# Changing a nanobody against acyl carrier protein, one residue at a time

The target was a bacterial acyl carrier protein.

Target sequence: MKNYICEIFAHNVGLSPSEIFENDLTLSEIIAHSDNLHNSIDLMEVFAKTANIIEKEYGVNVRLPAFSLDTPISKVLEVFLLETQKV

Starting nanobody sequence: QVQLVESGGGLVQAGGSLRLSCAASGRTFSINLMAWFRQAPGKEREFVAAVDWDGSTKYADSVKGRFTISRDNAKNTVFLQMNSLKPEDTAVYYCAANEGWVSYSDPDFFDYWGQGTQVTVSS

In silico complex, binder last:
Amino acid sequence: MKNYICEIFAHNVGLSPSEIFENDLTLSEIIAHSDNLHNSIDLMEVFAKTANIIEKEYGVNVRLPAFSLDTPISKVLEVFLLETQKV
Amino acid sequence: QVQLVESGGGLVQAGGSLRLSCAASGRTFSINLMAWFRQAPGKEREFVAAVDWDGSTKYADSVKGRFTISRDNAKNTVFLQMNSLKPEDTAVYYCAANEGWVSYSDPDFFDYWGQGTQVTVSS
């Protein structure tokens, strides 16, 4: 599940998984490096779409909180994965 | 926990302007995303514009260049400046809000809604 989430997210932001996750980019850095994203609402939409795919495929309910743009991607994934484990 | 009240609707001639306001009250510090949706008679509710806490915005293609969304976080108020109005802009306009990260264009993901304000654009 985690690798699948990472691949969907990386594809939608137009960066390689290694650029994002090996460097543990912050959300602001992801926006800055991506040609597909212009602001935080674009990034929010990518995460919301990723969550919808996972909800439909795995039958889970993912409710993401708001994140500050200084948040590293590793923390966002941790929260995302915890949400997939709630009943 | 959050109440939204729209104002500023009315009747206007084509080419005119209106400014809508949406005042939020209650636990407003938890609101991240605010948006305007509209619903014309016999149609589904459709996305108009969104603004998040940091001031980033999105617009429906049909309103780009004519409408401007803005937000005053100190007053917990969002505005929709509507210029160059057309008869097809006639609808009930709804303010919506959500606390987390959601798809900005799907009304099903917004938890809080106002009562709506009527905008009528005559030809």
């Amino acid at each position: 599940m985690k690798n699948y989430i990472c691949e969907i997210f990386a594809h939608n932001v137009g960066l390689s998984p290694s650029e994002i996750f090996e460097n543990d980019l912050t959300l602001s850095e992801i926006i800055a490096h991506s040609d597909n994203l212009h602001n935080s609402i674009d990034l929010m939409e990518v995460f919301a779409k990723t969550a919808n795919i996972i909800e439909k495929e795995y039958g889970v309910n993912v409710r993401l909180p708001a994140f500050s743009l200084d948040t590293p991607i590793s923390k966002v994934l941790e929260v995302f994965l915890l949400e997939t484990q709630k009943v | 926990q959050v109440q939204l009240v729209e104002s500023g609707g009315g009747l206007v001639q084509a080419g005119g302007s209106l400014r809508l306001s949406c005042a939020a009250s209650g636990r407003t510090f938890s609101i991240n995303l605010m948006a305007w949706f509209r619903q014309a008679p016999g149609k589904e509710r459709e996305f108009v514009a969104a603004v998040d806490w940091d001031g980033s915005t999105k617009y429906a293609d049909s309103v780009k260049g004519r409408f401007t969304i803005s937000r005053d976080n100190a007053k917990n108020t969002v505005f929709l400046q509507m210029n160059s109005l057309k008869p097809e802009d006639t609808a009930v306009y709804y303010c919506a809000a959500n606390e987390g990260w959601v798809s900005y264009s799907d009304p099903d993901f917004f938890d809080y809604w106002g009562q709506g304000t009527q905008v009528t654009v005559s030809s």

Nothing here was measured in the lab: all structures and binding effects are computational predictions.

1. The first mutant changed asparagine 32 to tyrosine in the nanobody's CDR1 loop. Relative to the starting design, predicted affinity was lowered. Asn32 had rested against the target's Ala66, but the mutant could not be placed reliably on the target, so there were no new contacts to explain the loss. The starting design remained the incumbent, the best design so far and the basis for the next mutant.

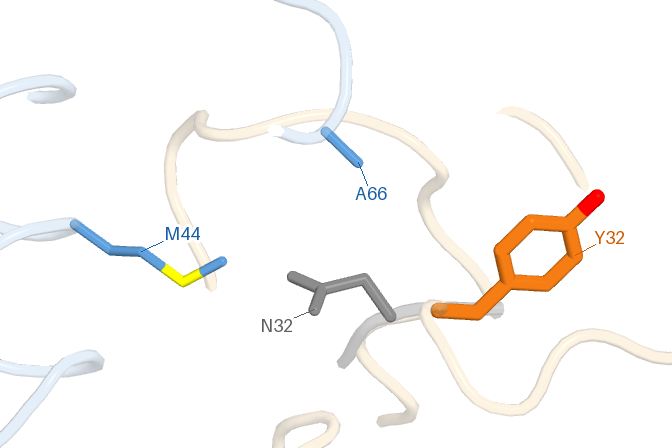
Asparagine 32 to tyrosine near the target's Met44 and Ala66, with the old side chain in gray, the new one in orange and target residues in blue. Throughout, dashed lines are the polar contacts of just the one model drawn; the text goes by what most predictions agree on, which may be fewer bonds.

2. With asparagine 98 to aspartate in CDR3, predicted binding weakened. Asn98 had only grazed the target's Arg63. A negative charge near an arginine looks attractive on paper, but the mutant gave no trustworthy complex, and so no evidence of a salt bridge.

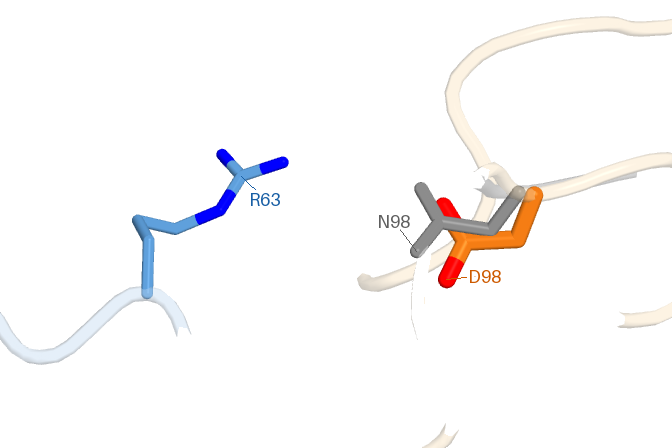
Asparagine 98 to aspartate near the target's Arg63, with the mutant laid onto the earlier design's pose.

3. Changing serine 105 to asparagine in CDR3 destabilized the modelled complex. Ser105 had no lasting contact with the target, and the mutant's binding position was uncertain, so the contacts did not explain this result.

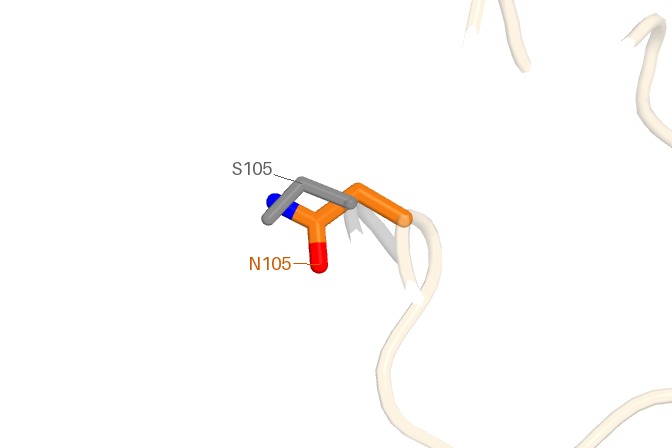
Serine 105 to asparagine, with no target residue close enough to be drawn.

4. Due to the change of glutamate 99 to aspartate in CDR3, the predicted interaction was undermined. Glu99 had just brushed the target's Ala66. Aspartate kept the charge on a shorter side chain, but no clear binding arrangement emerged to show why that mattered.

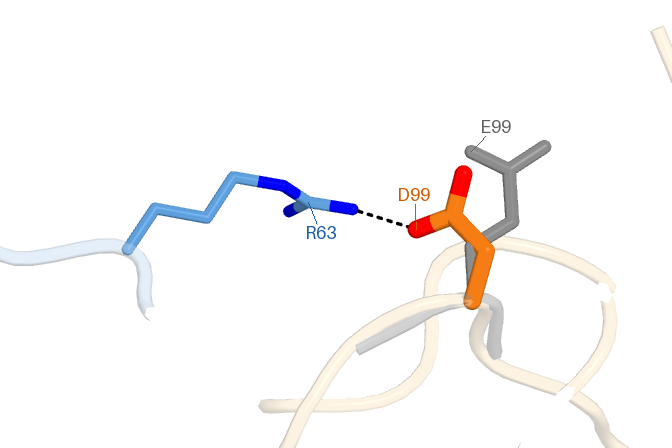
Glutamate 99 to aspartate, shown with the target's Arg63.

5. Consider aspartate 54 to serine in CDR2. Relative to the incumbent, predicted affinity was raised. Serine kept the hydrogen bond that aspartate had made to the target's Ser40, and the nanobody's Leu33 gained packing against the target's Met44. A small, neutral side chain may have supplied the bond without the cost of partly burying a charge. This mutant became the incumbent.

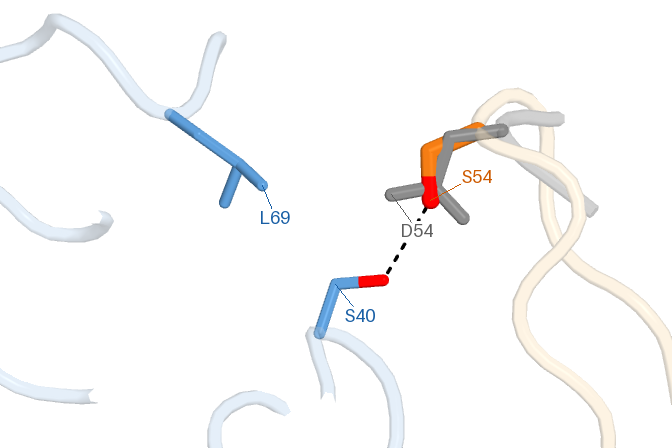
Aspartate 54 to serine beside the target's Ser40 and Leu69.

6. With tryptophan 101 to tyrosine in CDR3, predicted binding weakened sharply. Trp101 had nestled among the target's Leu27, Leu43, Met44, Phe47, Ala66 and Phe67, while its backbone hydrogen-bonded to that of the target's Leu64. The mutant found no dependable fit. A smaller ring tipped with a polar hydroxyl was probably a poor match for this hydrophobic pocket.

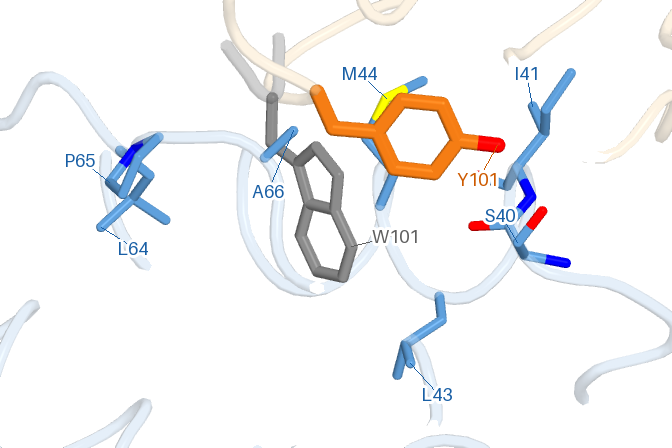
Tryptophan 101 to tyrosine, laid onto the earlier design's pose, among target residues including Leu43, Met44, Leu64 and Ala66.

7. Changing serine 56 to asparagine in CDR2 left the predicted stability of the complex about the same. Both residues lay against the target's Asn39 and Ile41 and hydrogen-bonded to its Ser40. Elsewhere, the nanobody's Tyr104 gained contact with the target's Met44, while its own Ser54 lost the bond to the target's Ser40, perhaps an even trade. The incumbent kept Ser56.

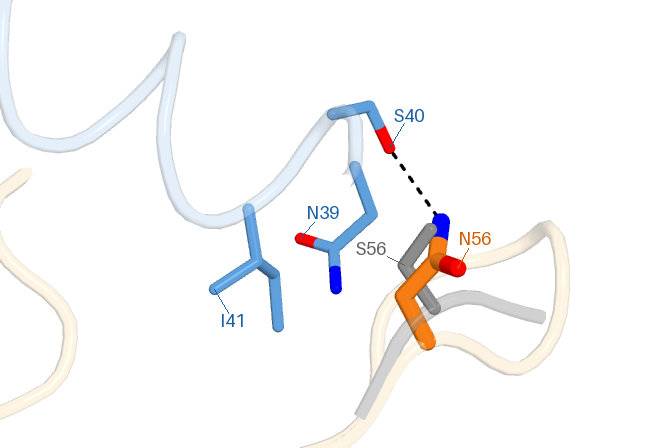
Serine 56 to asparagine beside the target's Asn39, Ser40 and Ile41.

8. Due to the change of lysine 58 to arginine in CDR2, the computed interaction was undermined. Lys58 had leaned on the target's Ile41 and formed a salt bridge with its Asp42. Arginine preserved the charge, yet the mutant could not be positioned with confidence. Its broad, flat tip may have fitted less well than lysine's compact amine.

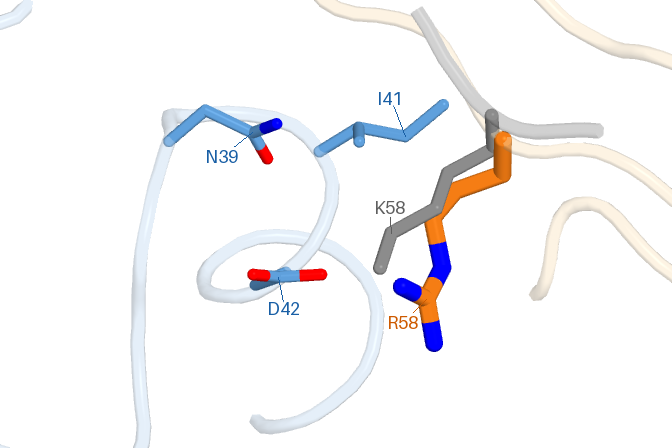
Lysine 58 to arginine near the target's Asn39, Ile41 and Asp42.

9. Consider asparagine 32 to tyrosine again, now in a nanobody carrying Ser54. Predicted affinity rose above the incumbent's. Where asparagine had touched only the target's Ala66, the aromatic ring also reached its Met44, plausibly covering more hydrophobic surface. Only position 54 distinguished this mutant from the first, so the predicted value of a CDR1 change depended on a residue in CDR2. Tyr32 was carried forward.

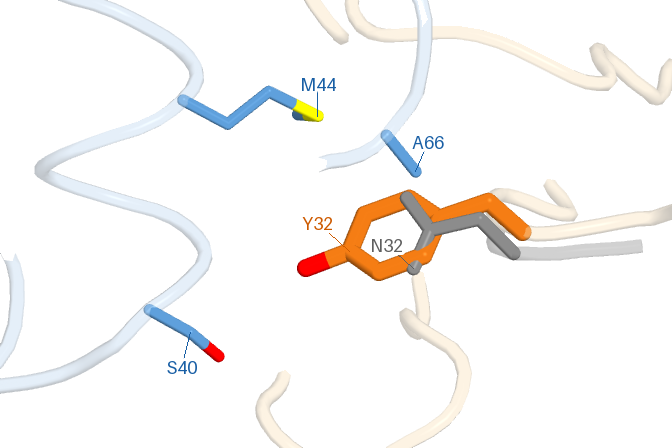
Asparagine 32 to tyrosine near the target's Ser40, Met44 and Ala66.

10. With leucine 33 to tyrosine in CDR1, predicted binding weakened greatly. Leu33 had sat against the target's Met44, a natural pairing of nonpolar side chains. The mutant had no convincing bound structure, possibly because a long, rigid ring could not fit where leucine had.

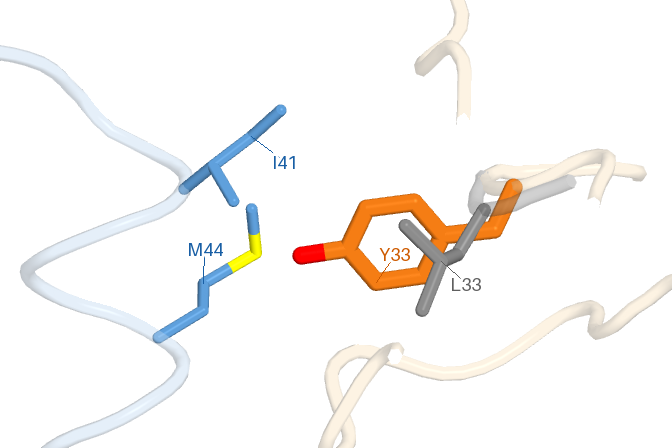
Leucine 33 to tyrosine beside the target's Ile41 and Met44.

11. Changing asparagine 98 to aspartate, this time alongside Tyr32 and Ser54, strongly destabilized the modelled complex. Asn98 had no consistent partner on the target in this incumbent, and the mutant's placement was unreliable. The contacts offered no explanation.

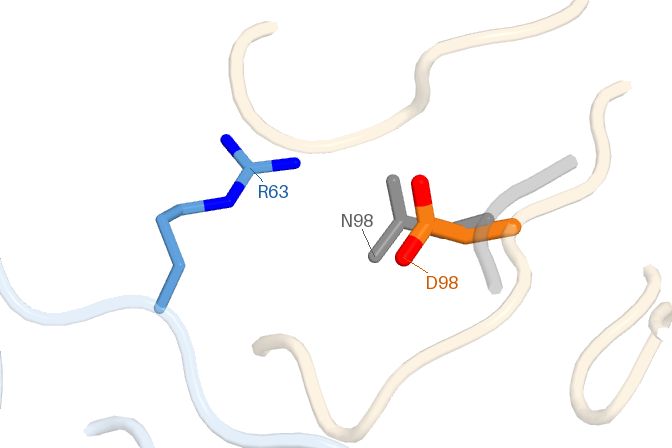
Asparagine 98 to aspartate, shown with the target's Arg63.

12. Due to the change of phenylalanine 109 to arginine in CDR3, the predicted interaction was greatly reinforced. Phe109 had simply rested on the target's Asn52. Arginine hydrogen-bonded to that residue and formed a salt bridge with the target's Glu55, about a turn along the helix. This polar, acidic patch appeared to suit a positively charged hydrogen-bond donor much better than a nonpolar ring. The mutant became the incumbent.

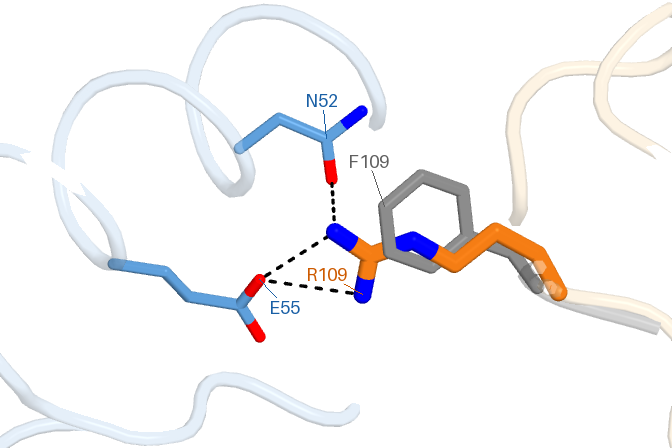
Phenylalanine 109 to arginine beside the target's Asn52 and Glu55.

13. Consider aspartate 52 to isoleucine in the nanobody's CDR2. Predicted affinity fell far below the incumbent's. Asp52 had hydrogen-bonded to the target's Ser40 and to the backbone of its Ile41. Isoleucine packed against Ile41 but could make neither bond, and the nanobody's Ser56 also lost its bond to Ser40. The hydrophobic contact seemed poor compensation for a disrupted polar network.

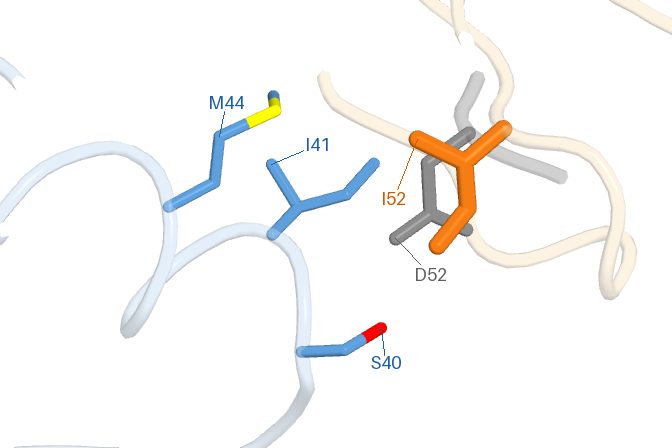
Aspartate 52 to isoleucine near the target's Ser40, Ile41 and Met44.

14. With serine 54 to threonine in CDR2, computed binding weakened sharply. Threonine kept the hydrogen bond to the target's Ser40 and added contact with its Leu69, but the surroundings shifted. The nanobody's Trp53 replaced Tyr32 against the target's Met44 and Ala66. The nanobody's Asp52 also lost its bond to the target's Ile41 backbone, although the nanobody's Asn98 gained one to the target's Arg63. The extra methyl group may have nudged the loops into a poorer arrangement.

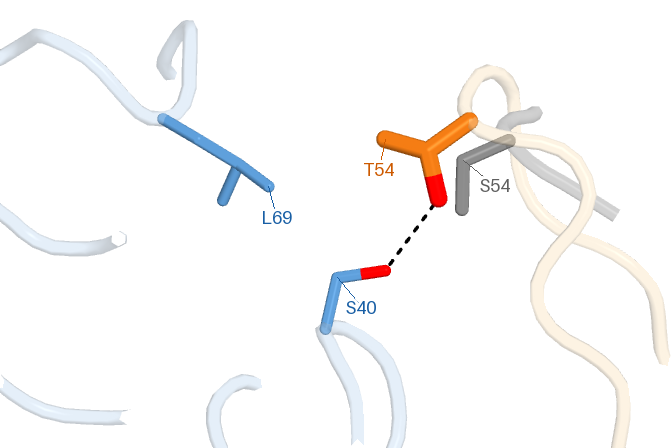
Serine 54 to threonine beside the target's Ser40 and Leu69.

15. Changing phenylalanine 29 to serine in CDR1 left the modelled complex about as stable as before. Neither residue made a persistent contact with the target, which probably explained why so large a change in chemistry mattered so little. The incumbent kept Phe29.

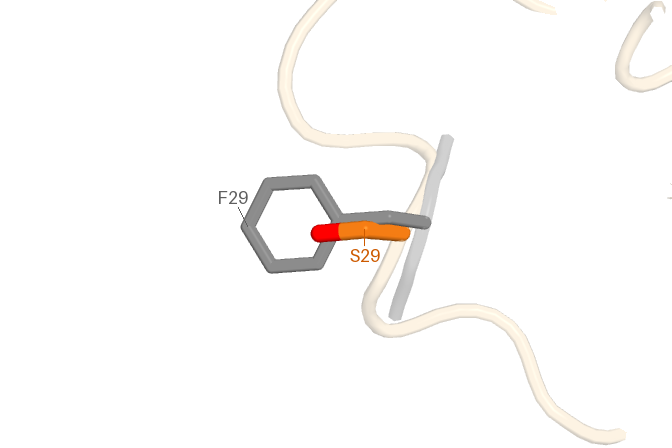
Phenylalanine 29 to serine, with no target residue near enough to be drawn.

16. Due to the change of asparagine 98 to aspartate, now with Arg109 also present, the predicted interaction was undermined. Asn98 had no regular contact with the target, and aspartate only skimmed the target's Arg63 without forming a salt bridge. A charge with no well-placed partner may have been a liability in each background where it was tried.

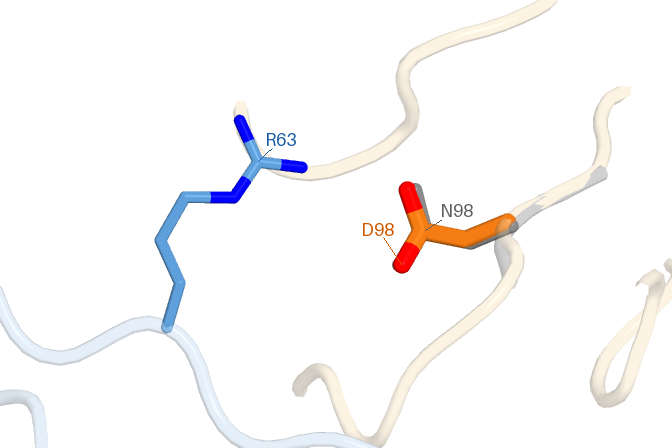
Asparagine 98 to aspartate near the target's Arg63.

17. Consider tryptophan 101 to phenylalanine in CDR3. Relative to the incumbent, predicted affinity was much lower. Phenylalanine retained the backbone bond to the target's Leu64 and most of the pocket contacts, but no longer reached its Leu43. The nanobody's Tyr104 lost its packing on the target's Met44 and its backbone bond to the target's Glu45, and the nanobody's Asp52 let go of the target's Ile41 backbone. Since tyrosine had also fared badly, the pocket seemed to need tryptophan's larger double ring.

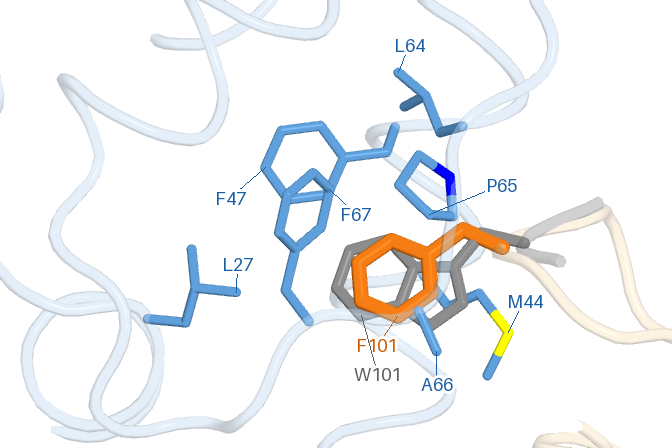
Tryptophan 101 to phenylalanine among target residues including Leu27, Met44, Phe47, Leu64, Ala66 and Phe67.

18. With aspartate 111 to glutamate in CDR3, predicted binding weakened greatly. Asp111 had formed a salt bridge with the target's Arg63, whereas glutamate found no stable partner on the target. The nanobody's Tyr32 also came away from the target's Met44 and Ala66, while the nanobody's Trp53 gained contact with that methionine. The longer side chain probably carried the charge out of position.

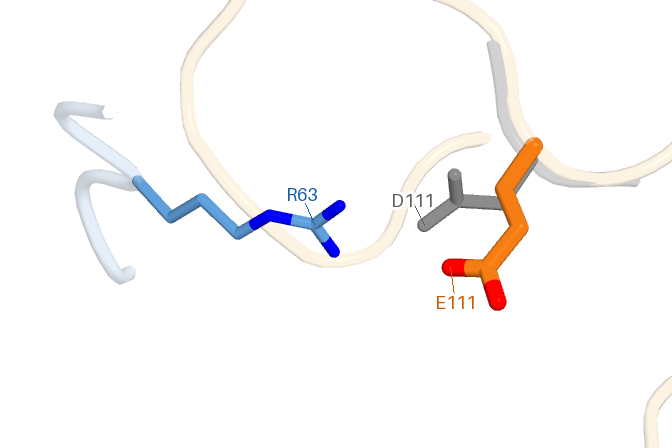
Aspartate 111 to glutamate near the target's Arg63.

19. Changing tyrosine 104 to tryptophan in CDR3 strongly destabilized the predicted complex. Tyr104 had lain against the target's Met44 and Glu45, with a backbone hydrogen bond to the latter. Tryptophan still touched and hydrogen-bonded to Glu45, but the backbone bond was gone, and its packing moved from Met44 to the target's Ile41. The bulkier ring may have seated the loop less well against the helix.

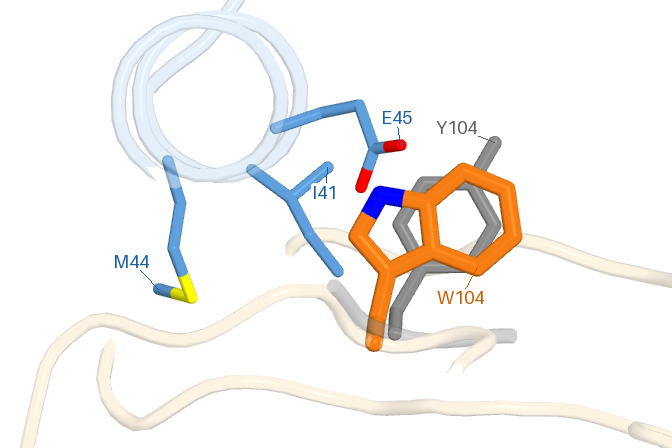
Tyrosine 104 to tryptophan beside the target's Ile41, Met44 and Glu45.

The best design overall was mutant 12, which combined aspartate 54 to serine, asparagine 32 to tyrosine and phenylalanine 109 to arginine. It was predicted to bind far better than the starting nanobody, and its interface was modelled with confidence.

Final nanobody sequence: QVQLVESGGGLVQAGGSLRLSCAASGRTFSIYLMAWFRQAPGKEREFVAAVDWSGSTKYADSVKGRFTISRDNAKNTVFLQMNSLKPEDTAVYYCAANEGWVSYSDPDRFDYWGQGTQVTVSS

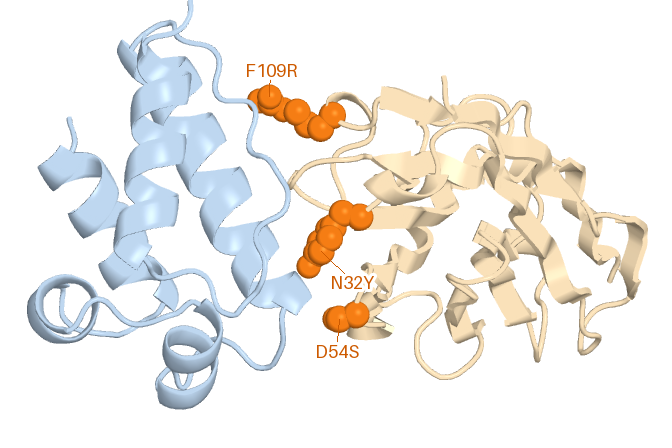
The whole final complex, with the target in pale blue, the nanobody in pale orange and the side chains that differ from the start as orange spheres.

Against this target, the predictions favored a hydrophobic core with closely matched side chains. The nanobody's position 101 called for tryptophan, in the pocket lined by the target's Leu27, Leu43, Met44, Phe47, Ala66 and Phe67. The nanobody's Tyr32, Leu33 and Tyr104 gathered around the target's Met44, although Tyr32 helped only once Ser54 was in place.

Around that core, they favored specific polar partners. In CDR2, the short side chains of Asp52, Ser54 and Ser56 hydrogen-bonded to the target's Ser40, with asparagine tolerated at position 56. In CDR3, Ser103 and the backbone of Tyr104 bonded to the target's Glu45. The nanobody's Lys58, Arg109 and Asp111 paired with the target's Asp42, Glu55 and Arg63 respectively, and introducing Arg109 brought the largest predicted gain.

The predictions argued against smaller rings at nanobody position 101, bulkier residues at 33, 54 and 104, a hydrophobic residue at 52 and aspartate at 98. Asparagine at 105 and charge-preserving changes at 58, 99 and 111 were also disfavored. What they rewarded was the matching chemistry on a side chain of suitable length and shape, with the neighboring contacts left intact.